User: What surface does this minibinder cover on its target, the purine-binding chemotaxis protein CheW from Oryzihumus?

Target: MNGTRQLSSFTVDDGLFGLDVEHVQEVIRTPRITPVPLAPPAVLGLANLRGQVVTVLDLRTRLGLEPRPGPGAVTVVVRHEGEVVGLVADAPGDVFEVDEDQQDPPPEALTGPPADLISGTCRLPDRLLLVLDVEQAVRVTAPA

Starting binder: QSYEERFMRALRRLRRKIQEAYRGLREKREEEGLSEEEIEEILNDIIEILAREEFEEFEEELEQ

Backbone model:
């Protein structure tokens, strides 16, 4: 039996991204975000999720993409190593179940900020899904 | 330490302070009968106040 993997997906621009479902607490409509002074560009601020206060990051900015007016429509609430962080994306996607045969390393042509965030790819029938490195995705630090 | 690493430390301190304030607010809700809407509004105000205070201190650290 091949190992299978479930990925919660979401989009930013034309790109389809995913995280293992075990790291995704929920996907919600982007909540009210309270800006934090002196924040790095990717940090949108803090959100109150039923009393759980989470840092909210702009995945577009983390990926090095051009800014857009207003936050993306959805927030992927990610849990990793005791931390909970919101990643803002443009739209929610499906949950995909993928086999090892569909999984590849990150594209070698990928350079710059996206290269630090992508841990692999998954071949779907009609497109590629880029797998986020959850540890890197939840950090505010810009790639070196 | 990088700017981002120092920012994240300040942000973690802020989140801790907010969580403590929220716990106190929940106790007050039971005593005074505050609605969920009132609690949400108060917590958002607390977040703004504490964020300002925490990052005034952070700004001073950067000037050292």
């Amino acid at each position: 039996m091949n190992g299978t993997r479930q990925l919660s997906s979401f989009t930013v621009d034309d790109g389809l991204f995913g995280l293992d479902v075990e790291h995704v607490q929920e996907v919600i409509r982007t909540p009210r975000i309270t800006p934090v002074p002196l924040a790095p560009p990717a940090v949108l601020g803090l959100a109150n999720l039923r009393g759980q206060v989470v840092t909210v990051l702009d995945l577009r900015t983390r990926l090095g993409l051009e800014p857009r007016p207003g936050p993306g429509a959805v927030t992927v609430v990610v849990r990793h190593e005791g931390e909970v962080v919101g990643l803002v994306a443009d739209a929610p996607g499906d949950v995909f179940e993928v086999d090892e045969d569909q999984q590849d390393p990150p594209p070698e042509a990928l350079t710059g900020p996206p290269a630090d965030l992508i841990s692999g790819t998954c071949r779907l029938p009609d497109r590629l899904l880029l797998v986020l490195d959850v540890e890197q995705a939840v950090r505010v630090t810009a790639p070196a | 330490q990088s700017y981002e690493e120092r920012f994240m430390r300040a942000l973690r301190r802020l989140r801790r302070k907010i969580q403590e304030a929220y716990r106190g607010l929940r106790e007050k809700r039971e005593e005074e009968g505050l609605s969920e809407e009132e609690i949400e509004e108060i917590l958002n105000d607390i977040i703004e106040i504490l964020a300002r205070e925490e990052f005034e201190e952070f700004e001073e650290e950067l000037e050292q």

Advisor: Its two helices cover the target's largely nonpolar loop from T34 to V43, strand residues including L46, N48 and V53, and V140 and T141 near the C-terminus. All structures and binding effects here are computed, not measured.

User: What does the binder swap S2->D do in the first round?

Advisor: Predicted affinity is essentially unchanged, so S2 stays. Neither side chain at this loop position keeps steady contact with the target.

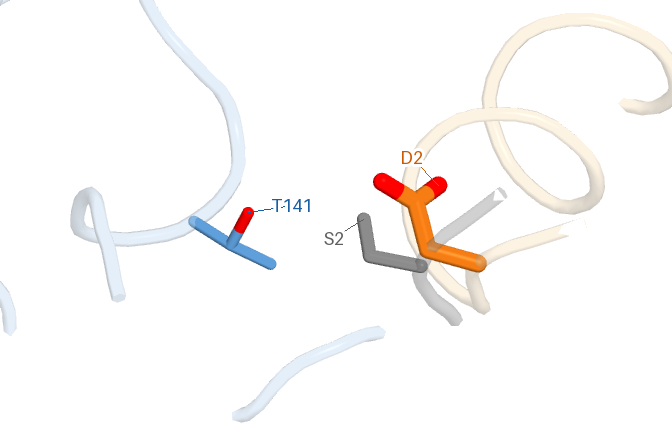
S2->D near target T141, with the old side chain gray, the new one orange and the target's residues blue. In every panel, a dashed line is a polar contact in that particular model; only those that persist from model to model count as bonds in the text.

User: And E4->Q, in the first helix?

Advisor: It ranks about the same, and E4 is kept. Glutamate rests against target T141, while glutamine also reaches V140 and hydrogen-bonds to its backbone. The charge seems dispensable, yet the added bond brings no evident gain.

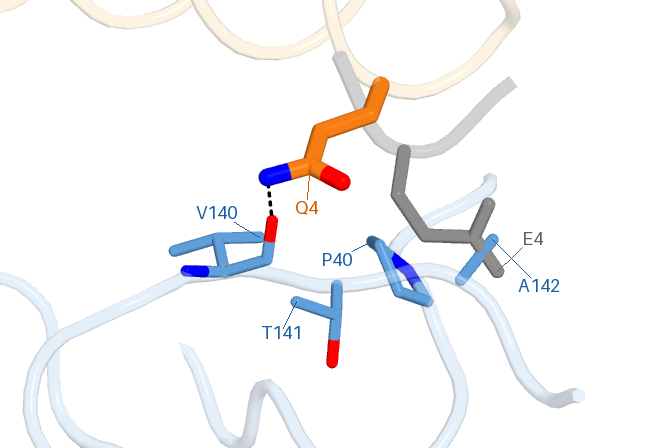
E4->Q with target P40, V140, T141 and A142.

User: What about E48->V, in the second helix?

Advisor: The predicted effect is neutral, so it isn't adopted. Both residues only graze target T34, probably leaving valine little surface to bury.

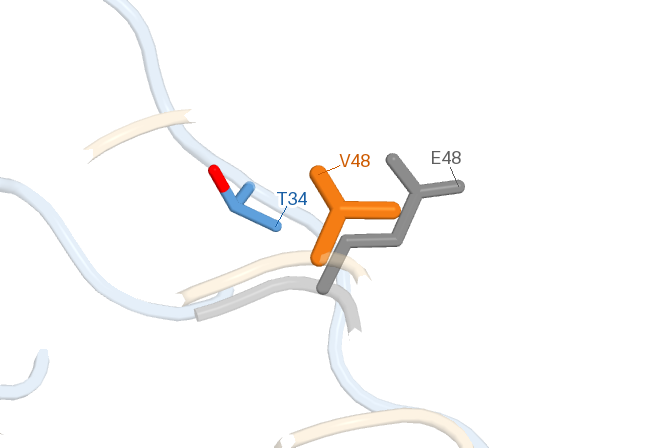
E48->V beside target T34.

User: How does F7->D fare?

Advisor: Predicted binding is weaker. In the first helix, F7 nestles among target V36, L38, A39, P40 and V43. With aspartate, no reliable bound arrangement emerges. A short, charged group is presumably a poor substitute for a ring in these nonpolar surroundings.

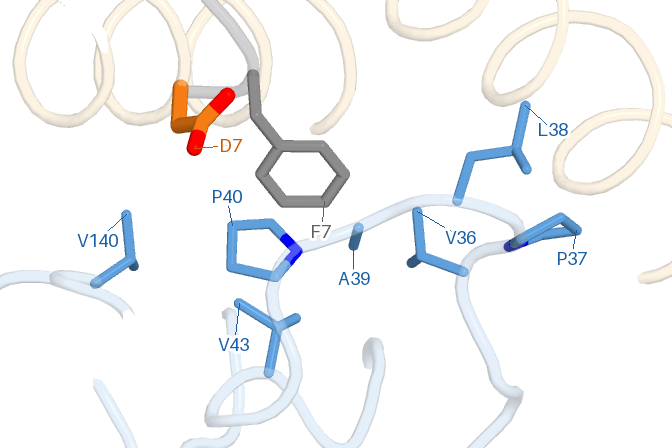
F7->D with target V36 through P40, V43 and V140.

User: And F7->M?

Advisor: This swap is predicted to diminish binding, so F7 remains. Methionine retains only target A39 and P40, and binder L11 loses L46 and T55, although binder E4 gains a salt bridge to R139. Being nonpolar is apparently not enough here; the ring's shape seems to count.

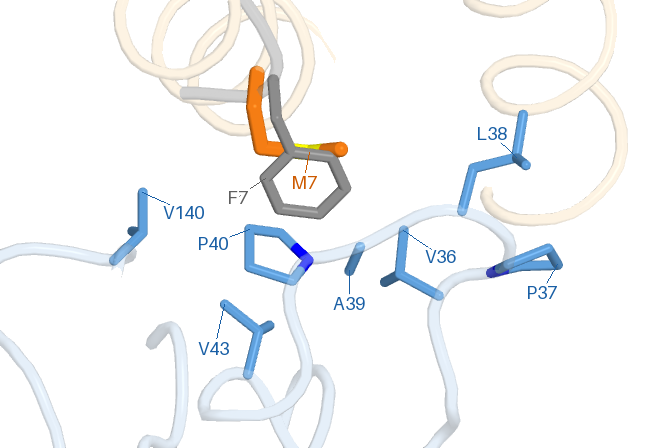
F7->M with target V36 through P40, V43 and V140.

User: What happens with E40->D?

Advisor: Predicted affinity increases, making this the best design so far. Both acids hydrogen-bond from the second helix to target N48, so the contacts don't explain the gain. The shorter side chain may give up less freedom in forming that bond.

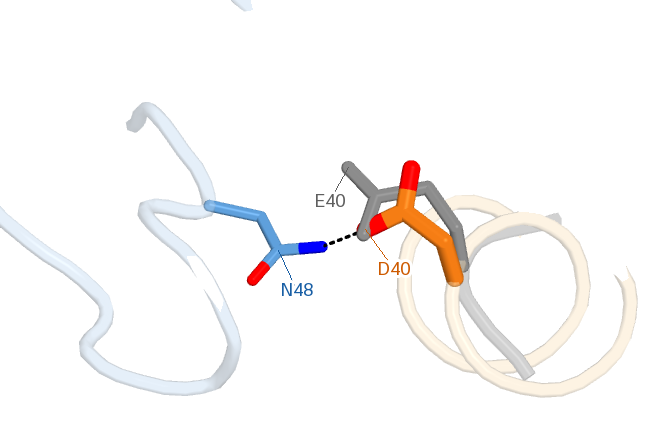
E40->D beside target N48.

User: With D40 in place, what does M8->E do?

Advisor: The ranking hardly moves, and M8 stays. Methionine lies against target V140; glutamate keeps that contact and adds a hydrogen bond to T141. This first-helix position seems to tolerate either chemistry.

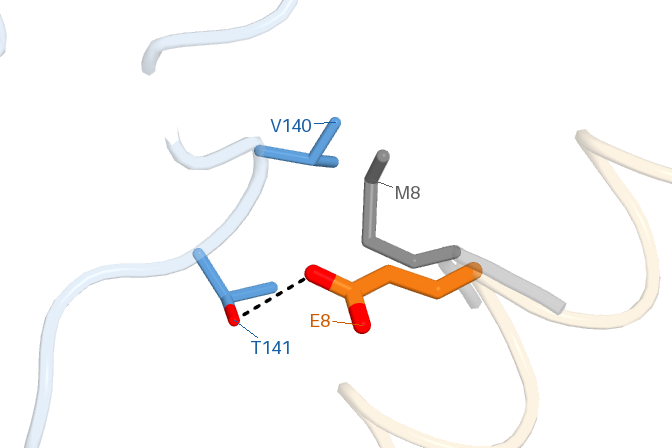
M8->E with target V140 and T141.

User: How about A51->L?

Advisor: The predicted effect is positive, and L51 carries forward. Alanine in the second helix just brushes target P37, whereas leucine settles against T34 and V36, plausibly filling spare room with nonpolar bulk. Binder F58 also shifts from L38 to V36, and binder L62 meets L38, though the first helix loses some contact with L46 and T55.

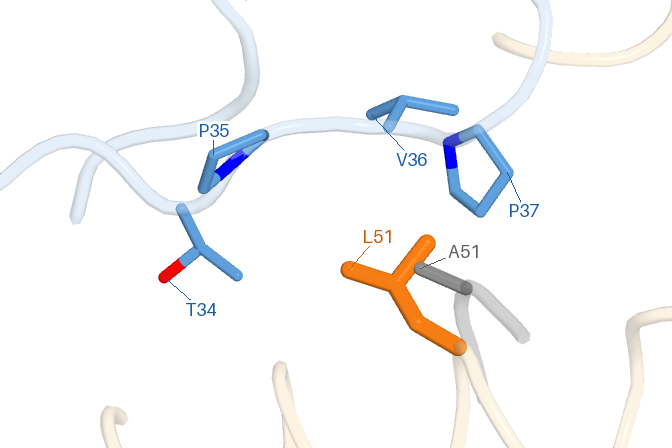
A51->L with target T34, P35, V36 and P37.

User: Then L51->E?

Advisor: Predicted affinity decreases sharply, so leucine stays. Its fit against target T34 and V36 gives way to a complex with no dependable pose. Burying a carboxylate there would likely cost water contacts that this surface cannot replace.

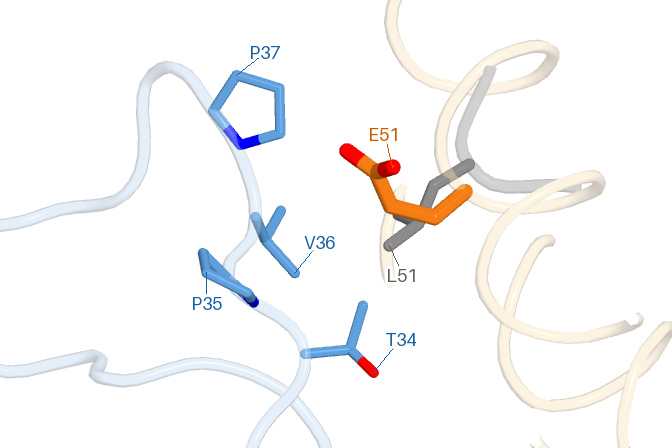
L51->E with target T34, P35, V36 and P37.

User: What comes of E4->H?

Advisor: It ranks far lower and is dropped. In the best design so far, E4 touches target P40, V140 and T141. Histidine keeps these, extends to A142 and P143, and hydrogen-bonds to the backbone of T141 and A142. Binder L51 trades T34 for P37 and binder F55 loses L38, but the contacts don't clearly account for so large a fall. A longer contact list need not mean stronger predicted binding.

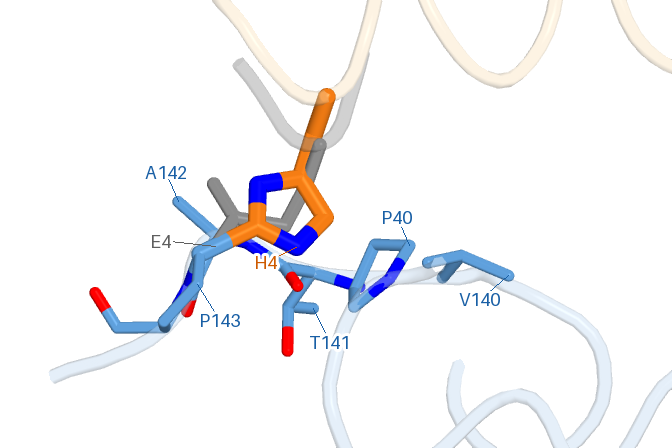
E4->H with target P40 and V140 through P143.

User: What does the model make of F7->I?

Advisor: Predicted binding is much weaker, and F7 is retained. Isoleucine holds target L38 and A39 but misses V36, P40 and V43. In the second helix, binder F58 loses V36, while E59 and L62 lose L38. As with methionine, a nonpolar chain seems unable to cover the patch as the ring does.

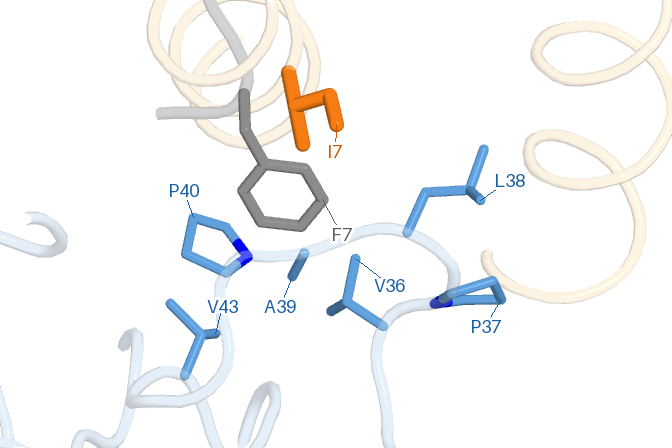
F7->I with target V36 through P40 and V43.

User: And L43->I, in the second helix?

Advisor: The predicted effect is strongly negative, so the swap is discarded. Leucine spans target N48, G51 and V53, but isoleucine reaches only N48, and binder F7 slips off L38 and V43. Branching next to the backbone may shorten its reach and alter how the helices sit.

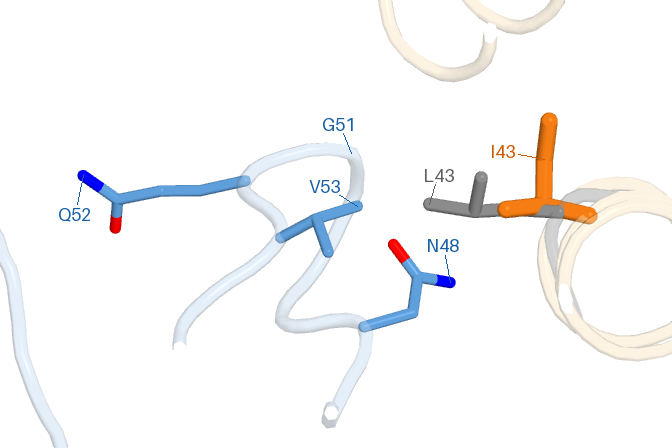
L43->I with target N48, G51, Q52 and V53.

User: What about L62->A, near the binder's end?

Advisor: This is predicted to diminish binding greatly, so L62 stays. Leucine leans on target L38, whereas alanine has no lasting contact, and binder F58 loses V36 too. The larger side chain probably secures this end of the helix against the loop.

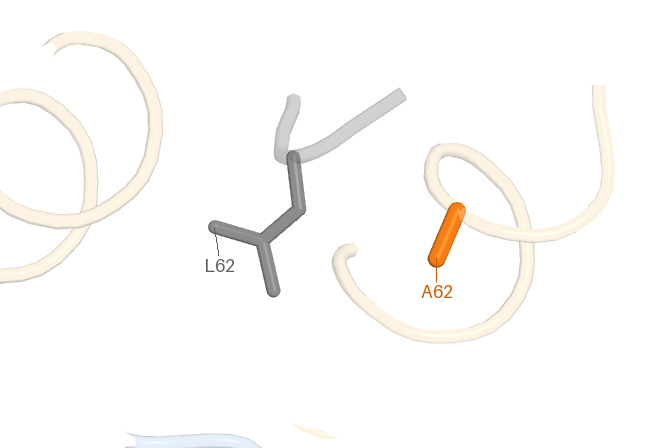
L62->A, with the old binder laid onto the new pose and no target residue close enough to be drawn.

User: How does L43->R turn out?

Advisor: It ranks higher and becomes the best design so far. Arginine keeps target N48 and G51 but gives up V53, which binder Y22 now touches. Binder L11 regains T55 and binder I47 adds A47, while binder F55 loses L38. No salt bridge to the target appears, so the benefit may come from a long, flexible chain that lets its neighbors settle.

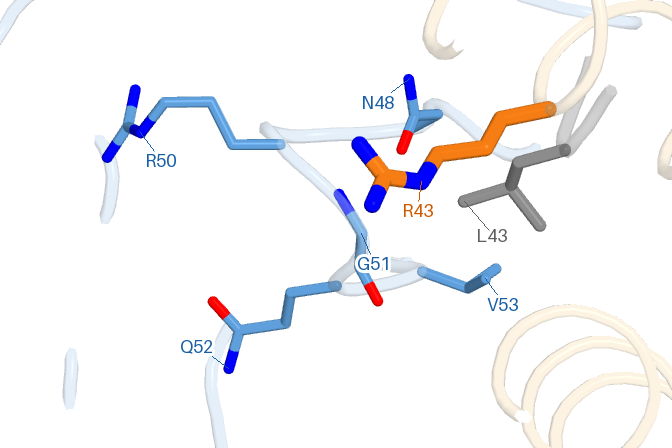
L43->R with target N48 and R50 through V53.

User: With R43 included, what does I18->V do?

Advisor: Predicted affinity decreases steeply, so I18 is kept. Both residues touch target V53 from the first helix, but with valine, binder L11 and F58 lose V36 and binder E4 loses P40. Other contacts form, including binder F55 with V36. Removing a single methylene may reseat the helices, though that is an inference.

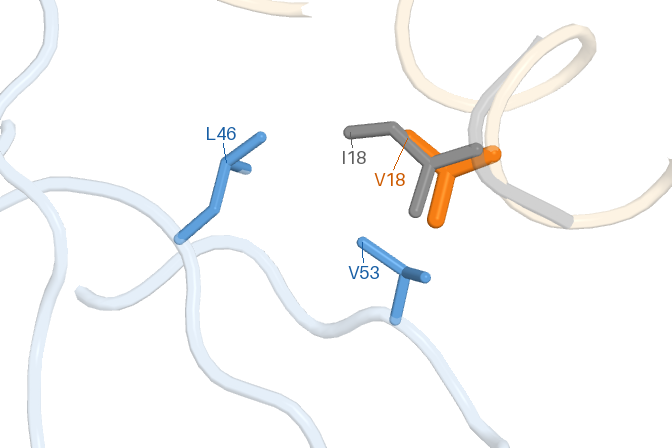
I18->V with target L46 and V53.

User: And R43->Y?

Advisor: Predicted binding is weaker, so arginine remains. Tyrosine meets the same target residues, N48 and G51, but binder Q19 stops resting on V53. The rigid ring may be harder to accommodate, or arginine's charge may help indirectly; the contacts don't distinguish these.

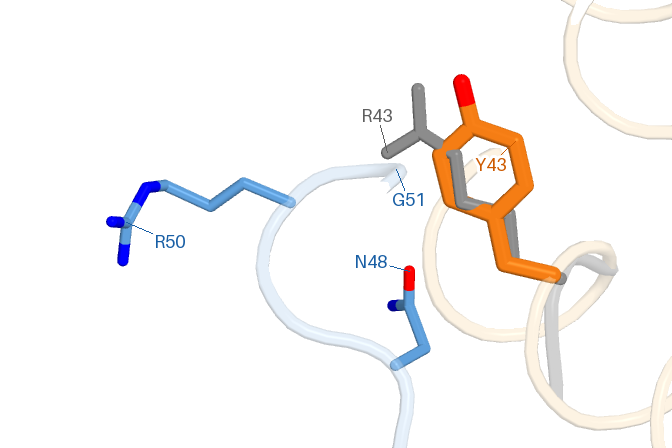
R43->Y with target N48, R50 and G51.

User: Which design is best overall?

Advisor: The one combining E40->D, A51->L and L43->R. It ranks far higher than the start, and its interface is predicted with confidence.

Final binder: QSYEERFMRALRRLRRKIQEAYRGLREKREEEGLSEEEIDEIRNDIIEILLREEFEEFEEELEQ

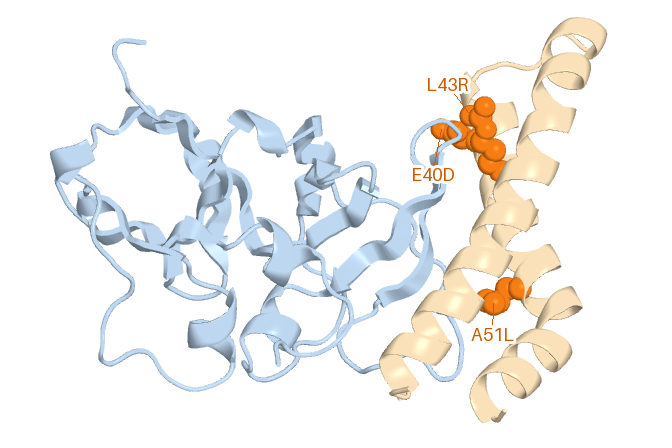
The final complex, with the target pale blue, the binder pale orange and side chains that differ from the start as orange spheres.

User: So what does this target want from a binder?

Advisor: The predictions favor close nonpolar coverage of the target's loop: phenylalanine at binder position 7 among V36, L38, A39, P40 and V43, leucine at 51 against T34 and V36, and leucine at 62 against L38. Along the strands, they favor isoleucine at binder position 18 against V53, aspartate at 40 bonding to N48, and arginine at 43 over N48 and G51. Binder L11 and I47 on target L46, and binder R15's salt bridge to target E83, also belong to the modelled interface, though no swap tests them.

The predictions argue against acids at binder positions 7 and 51, methionine or isoleucine at 7, trimming 18 or 62, isoleucine or tyrosine at 43, and histidine at 4. Positions 2, 8 and 48 tolerate the swaps tried, and added hydrogen bonds around target V140 and T141 bring no predicted gain.